Designing a minibinder for an Acidobacteriaceae PilT domain protein

The target is the PilT protein domain protein from Acidobacteriaceae: MRTVVDTNVLLSAIIYSELGSASATNSLVIAAAFGTLTTSAICYAELARRFSNRRNLDALLEQFECAVRGVDESTAFLAGRLFEQYRERGGSRERILADFLIAADAILNADRLLTRDHRFFGTSFDGLVAVAPEDL

The starting binder is: SEPTIEEYEAIIREIQRPMAQLRRLLARGDLSRRQRRALEGGLAHLERTLAITKADLEAAKRR

All structures and binding outcomes here are computed predictions, not experimental measurements.

The first step substitutes Q to M at binder position 21 in helix 1, where glutamine hydrogen-bonds to the target's N26 and L136 backbone. What happens? Computed binding goes down. Methionine only grazes those residues, probably because it cannot replace the amide's hydrogen bonds. Q21 stays.

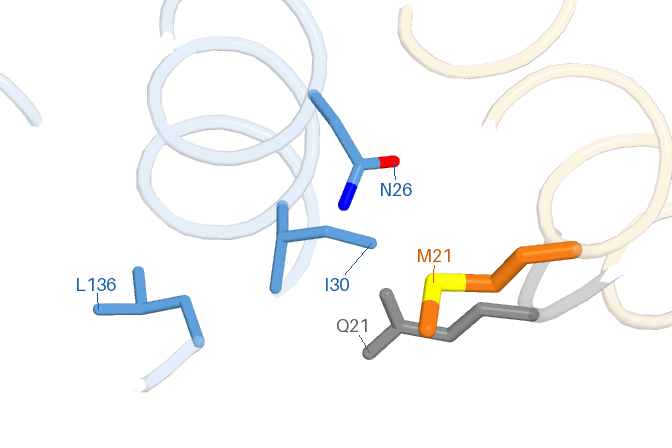
Q to M at position 21 beside target N26, I30 and L136, with the old side chain gray, the new one orange and target residues blue. Each close-up shows one of several predicted models, with close polar atoms joined by dashes; some don't hold up in repeat predictions, and the text doesn't count them.

Binder A44, in helix 2, has no lasting contact with the target. What does A to E at position 44 do? Predicted binding is essentially unchanged. Glutamate finds no steady partner either, and the substitution is dropped.

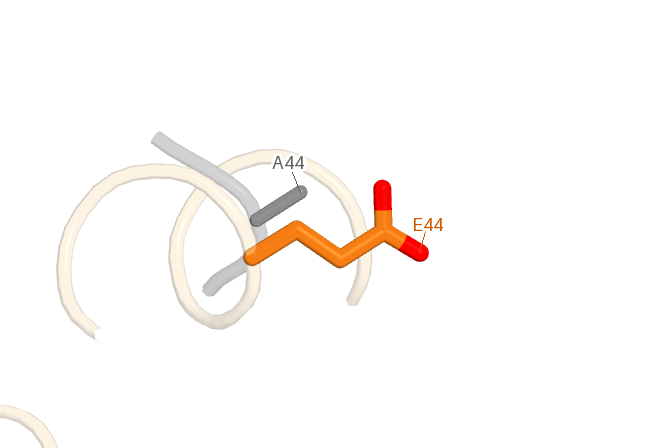
A to E at position 44, with no target residue near enough to show.

How does T to L at position 49 fare, given that this helix 2 threonine rests against target Y16? The modelled interface holds level. Leucine also meets Y16, while binder E14 loses contact with target A22 and the S23 backbone. Extra hydrophobic bulk seems to offer little here, so T49 remains.

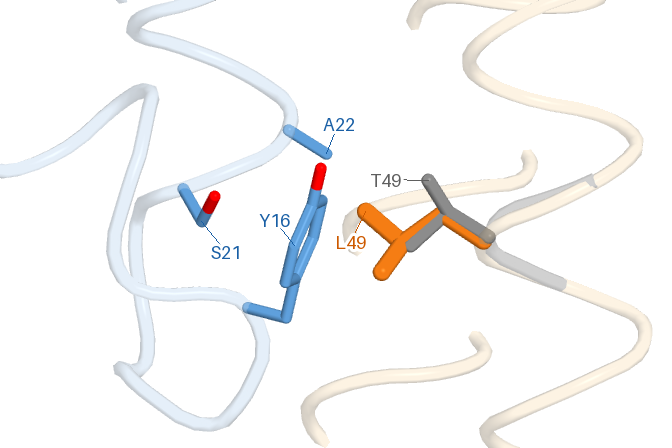
T to L at position 49, near target Y16, S21 and A22.

Binder L46, also in helix 2, lies against target A22. What follows from L to F at position 46? Computed binding goes up sharply. Phenylalanine spans target A22, T25 and N26, and its broader coverage of this helix likely outweighs small contact losses at binder E14 and P18. This design becomes the parent sequence, the basis for further substitutions.

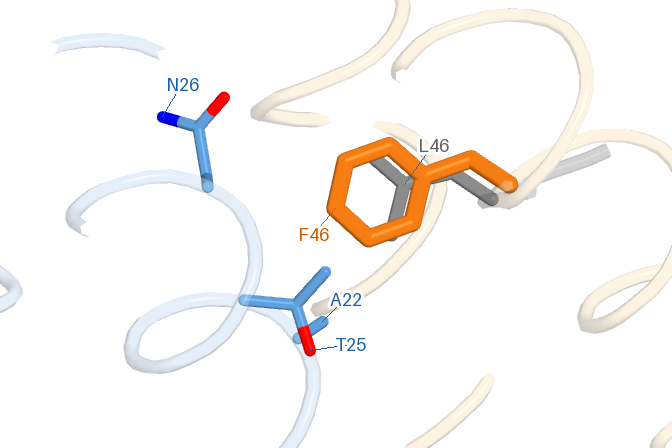
L to F at position 46, with target A22, T25 and N26.

With that ring against target A22, T25 and N26, what is the effect of F to Y at position 46? The modelled interface deteriorates greatly. Tyrosine keeps the packing and hydrogen-bonds to the A22 and N26 backbone, and binder D56 gains a bond to target Y16. These contacts do not explain the decline, though burying a hydroxyl may cost more than its bonds repay. F46 is retained.

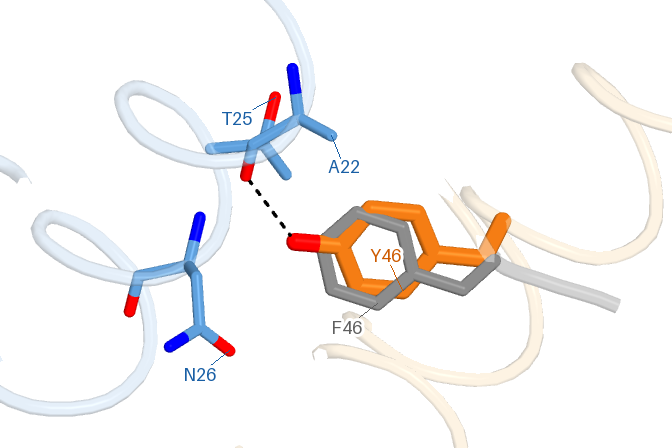
F to Y at position 46, with target A22, T25 and N26.

In helix 1, binder I11 sits against the target loop residues S17, E18 and L19. Does I to L at position 11 matter? Computed binding hardly moves. Leucine touches the same residues, suggesting that either hydrophobic shape fits. The parent sequence keeps I11.

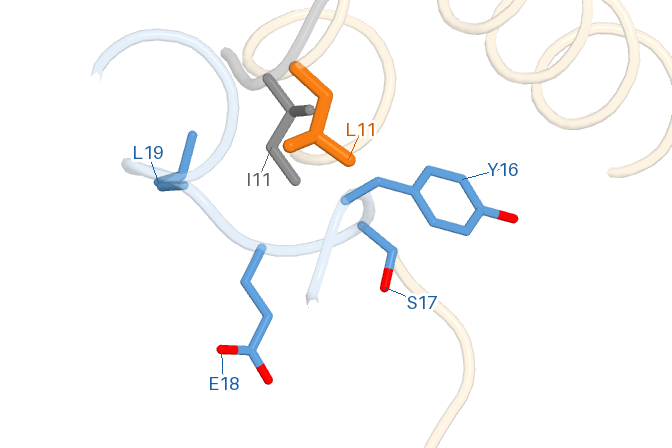
I to L at position 11, beside target Y16, S17, E18 and L19.

What about G to W at position 42, where the helix 2 glycine just brushes target V29? The result is expected to be a much weaker binder. Tryptophan reaches target T25, V29, Q63 and F64, but binder I11 loses target E18 and L19, and binder A38 loses target A33. The large ring probably wedges the partners apart, and it is discarded.

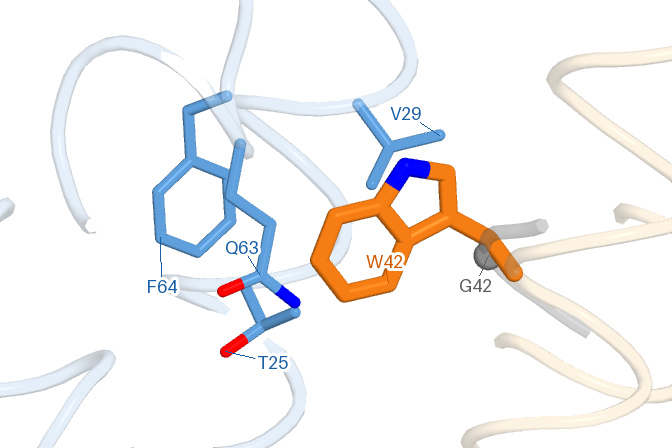
G to W at position 42, among target T25, V29, Q63 and F64.

Binder E7, early in helix 1, makes no persistent target contact. How does E to Q at position 7 turn out? It is expected to make little difference. Glutamine also lacks a partner, so the charge here seems unimportant, although binder P18 regains target A22. E7 stays.

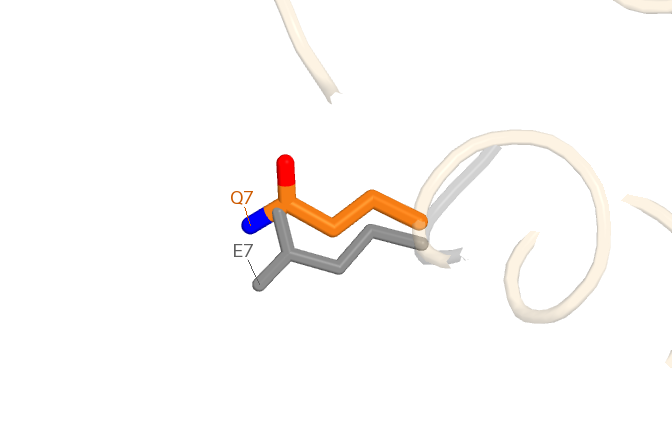
E to Q at position 7, with no target residue close enough to draw.

The next step is P to N at position 18, replacing a helix 1 proline that leans on target N26. What is the outcome? This substitution is expected to help. Asparagine packs against target A22 and N26 and hydrogen-bonds to S23 and N26. Binder E14 recovers its bond to the S23 backbone, while binder L22 and L25 pick up target N26 and I30, respectively. The amide likely suits this polar patch, and removing proline may also ease the helix. N18 joins the parent sequence.

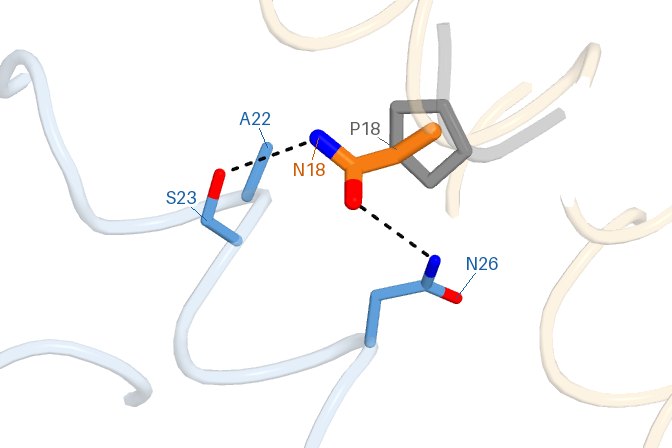
P to N at position 18, facing target A22, S23 and N26.

Binder T49 still rests on target Y16. What does T to R at position 49 bring? The modelled interface improves. Arginine packs against target Y16 and S21 and hydrogen-bonds to S21 and T25. Binder P3 and I11 also gain contact with target S17, and N18 adds a backbone bond to target N26. Arginine's long stem and polar tip plausibly reach partners that threonine and leucine cannot. R49 is carried forward.

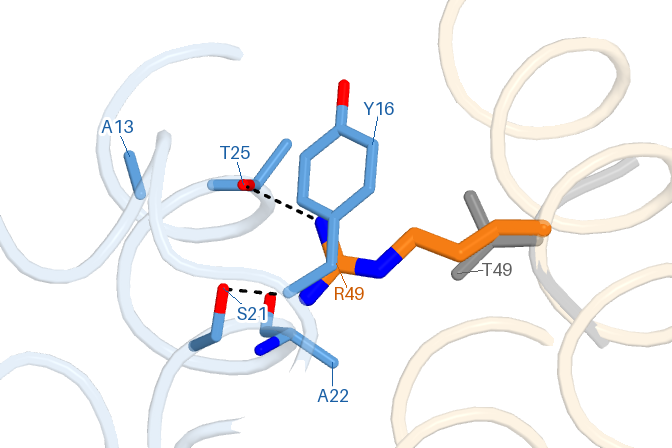
T to R at position 49, near target A13, Y16, S21, A22 and T25.

How does the design respond to L to Y at position 22, where the helix 1 leucine nestles against target N26 and I30? Computed binding goes down steeply. Tyrosine hydrogen-bonds to N26 and touches V29 but gives up I30, and binder N18 loses its backbone bond to target N26. The larger, more polar side chain may disturb the fit around N26. L22 stays.

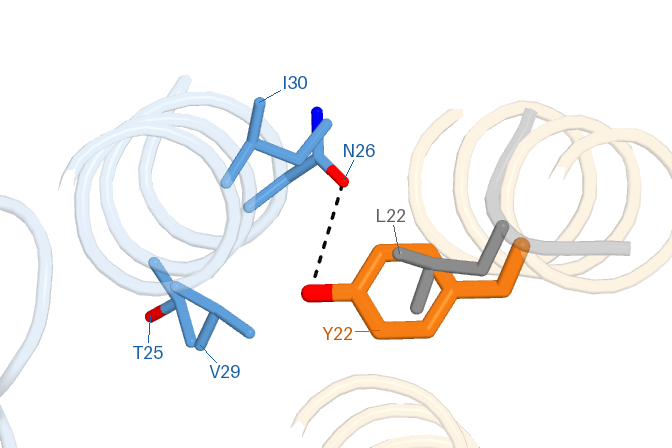
L to Y at position 22, with target T25, N26, V29 and I30.

Binder A10, in helix 1, touches target L19. What comes of A to S at position 10? Predicted binding stays about the same. Serine keeps that contact without adding a hydrogen bond, so either small residue appears acceptable. The substitution is not kept.

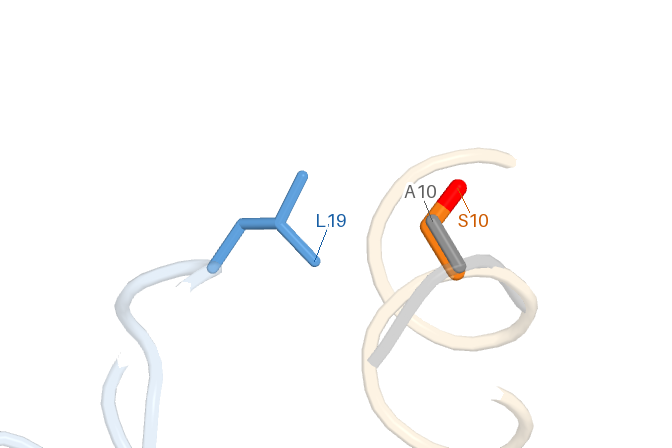
A to S at position 10, next to target L19.

Binder E14, in helix 1, lies against target L19, G20 and A22, hydrogen-bonding to the S23 side chain and the G20 and S23 backbone. What does E to Q at position 14 do? It is expected to hurt. Glutamine retains only the A22 contact and the S23 side-chain bond, and binder N18 trades its bonds to target S23 and N26 for one to the A22 backbone. A carboxylate probably suits the backbone NH groups at the start of this target helix better than a neutral amide does. E14 remains.

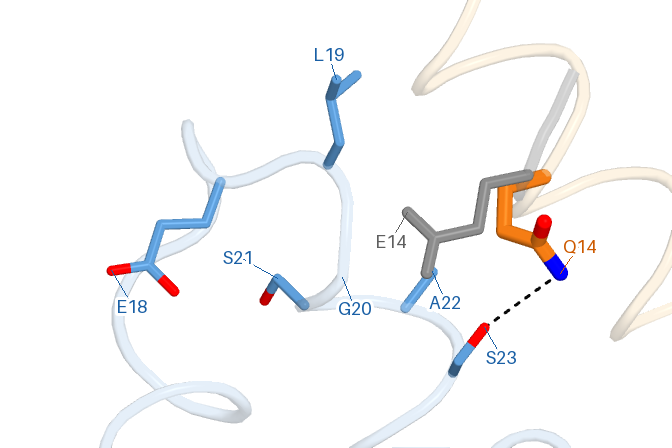
E to Q at position 14, beside target E18, L19, G20, S21, A22 and S23.

Next door, binder I15 only skims target A22. How does I to N at position 15 fare? The design is expected to be a weaker binder. Asparagine skims A22 too, and binder N18 gains contact there, so the contacts offer no explanation. Isoleucine may help stabilize the binder's own fold, and it is retained.

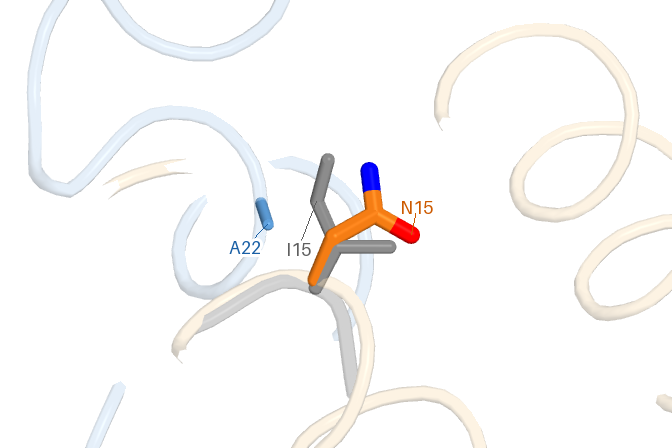
I to N at position 15, near target A22.

Binder N18 hydrogen-bonds to target S23 and N26. What happens with N to P at position 18, which restores the starting residue? Computed binding goes down. Proline merely packs against N26, binder E14 loses its bonds to target S23, and binder I11 loses target E18. Asparagine therefore seems to support a shared hydrogen-bond network, and it stays.

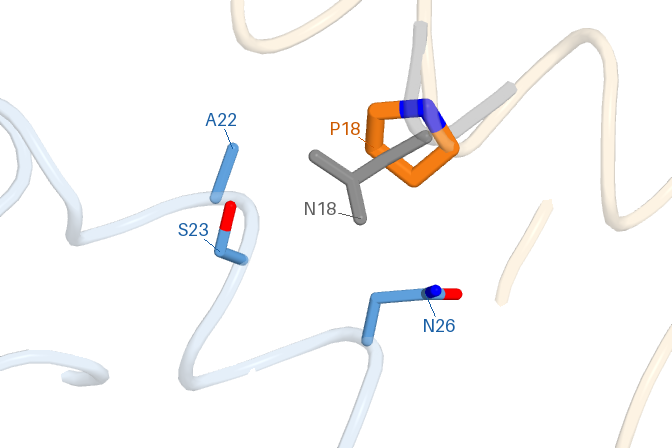
N to P at position 18, facing target A22, S23 and N26.

Binder F46 covers target A22, T25 and N26. What is the effect of F to V at position 46? The modelled interface deteriorates. Valine scarcely reaches N26, and binder L22 loses target I30, although binder N18 and R49 gain contacts with target A22 and A13, respectively. Together with leucine and tyrosine, this suggests that the site prefers a side chain both large and nonpolar. F46 is kept.

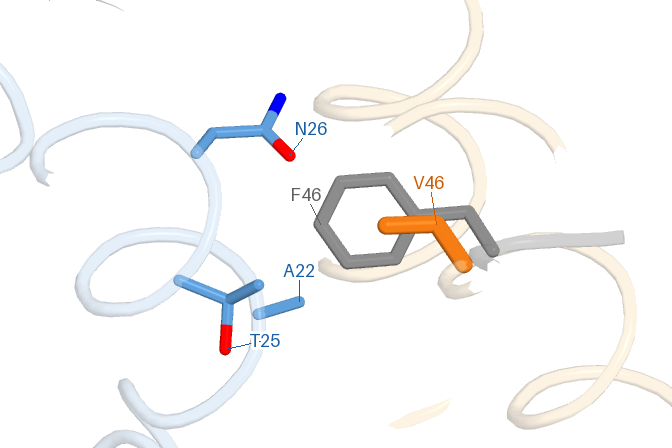
F to V at position 46, with target A22, T25 and N26.

The best design combines P to N at position 18, L to F at position 46 and T to R at position 49, and is expected to be a much stronger binder than the start: SEPTIEEYEAIIREIQRNMAQLRRLLARGDLSRRQRRALEGGLAHFERRLAITKADLEAAKRR

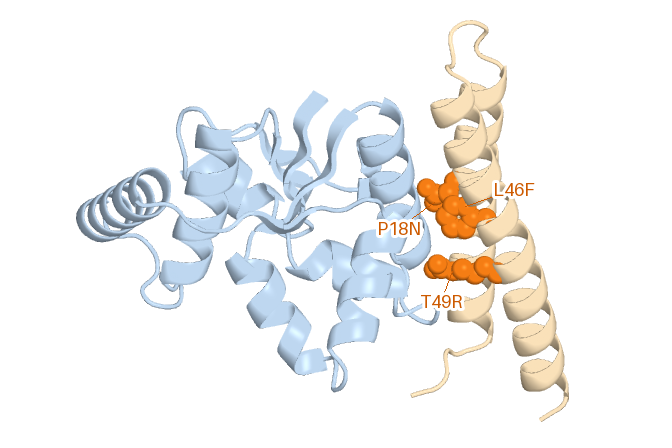
The final complex, with the target pale blue, the binder pale orange and side chains that differ from the start as orange spheres.

The predictions favor a binder that combines close packing with well-placed hydrogen bonds along the target's Y16 to F34 stretch. On helix 1, they favor a carboxylate at position 14 for target G20 and S23, an amide at 18 for S23 and N26, and another at 21 for N26 and the L136 backbone. Nonpolar residues suit positions 11, 15 and 22. On helix 2, they favor phenylalanine at 46 over target A22, T25 and N26, and arginine at 49 reaching Y16, S21 and T25. Binder L25, L31, R34, Q35 and L39 hold the modelled patch around target F34, with R34 forming a salt bridge to target E65, though none of these was varied.

Binder positions 7, 10 and 44 tolerate the substitutions tried. The predictions argue against tryptophan at 42, tyrosine at 22 or 46, a small residue at 46, proline at 18, asparagine at 15, and removing the charge at 14 or the amide at 21.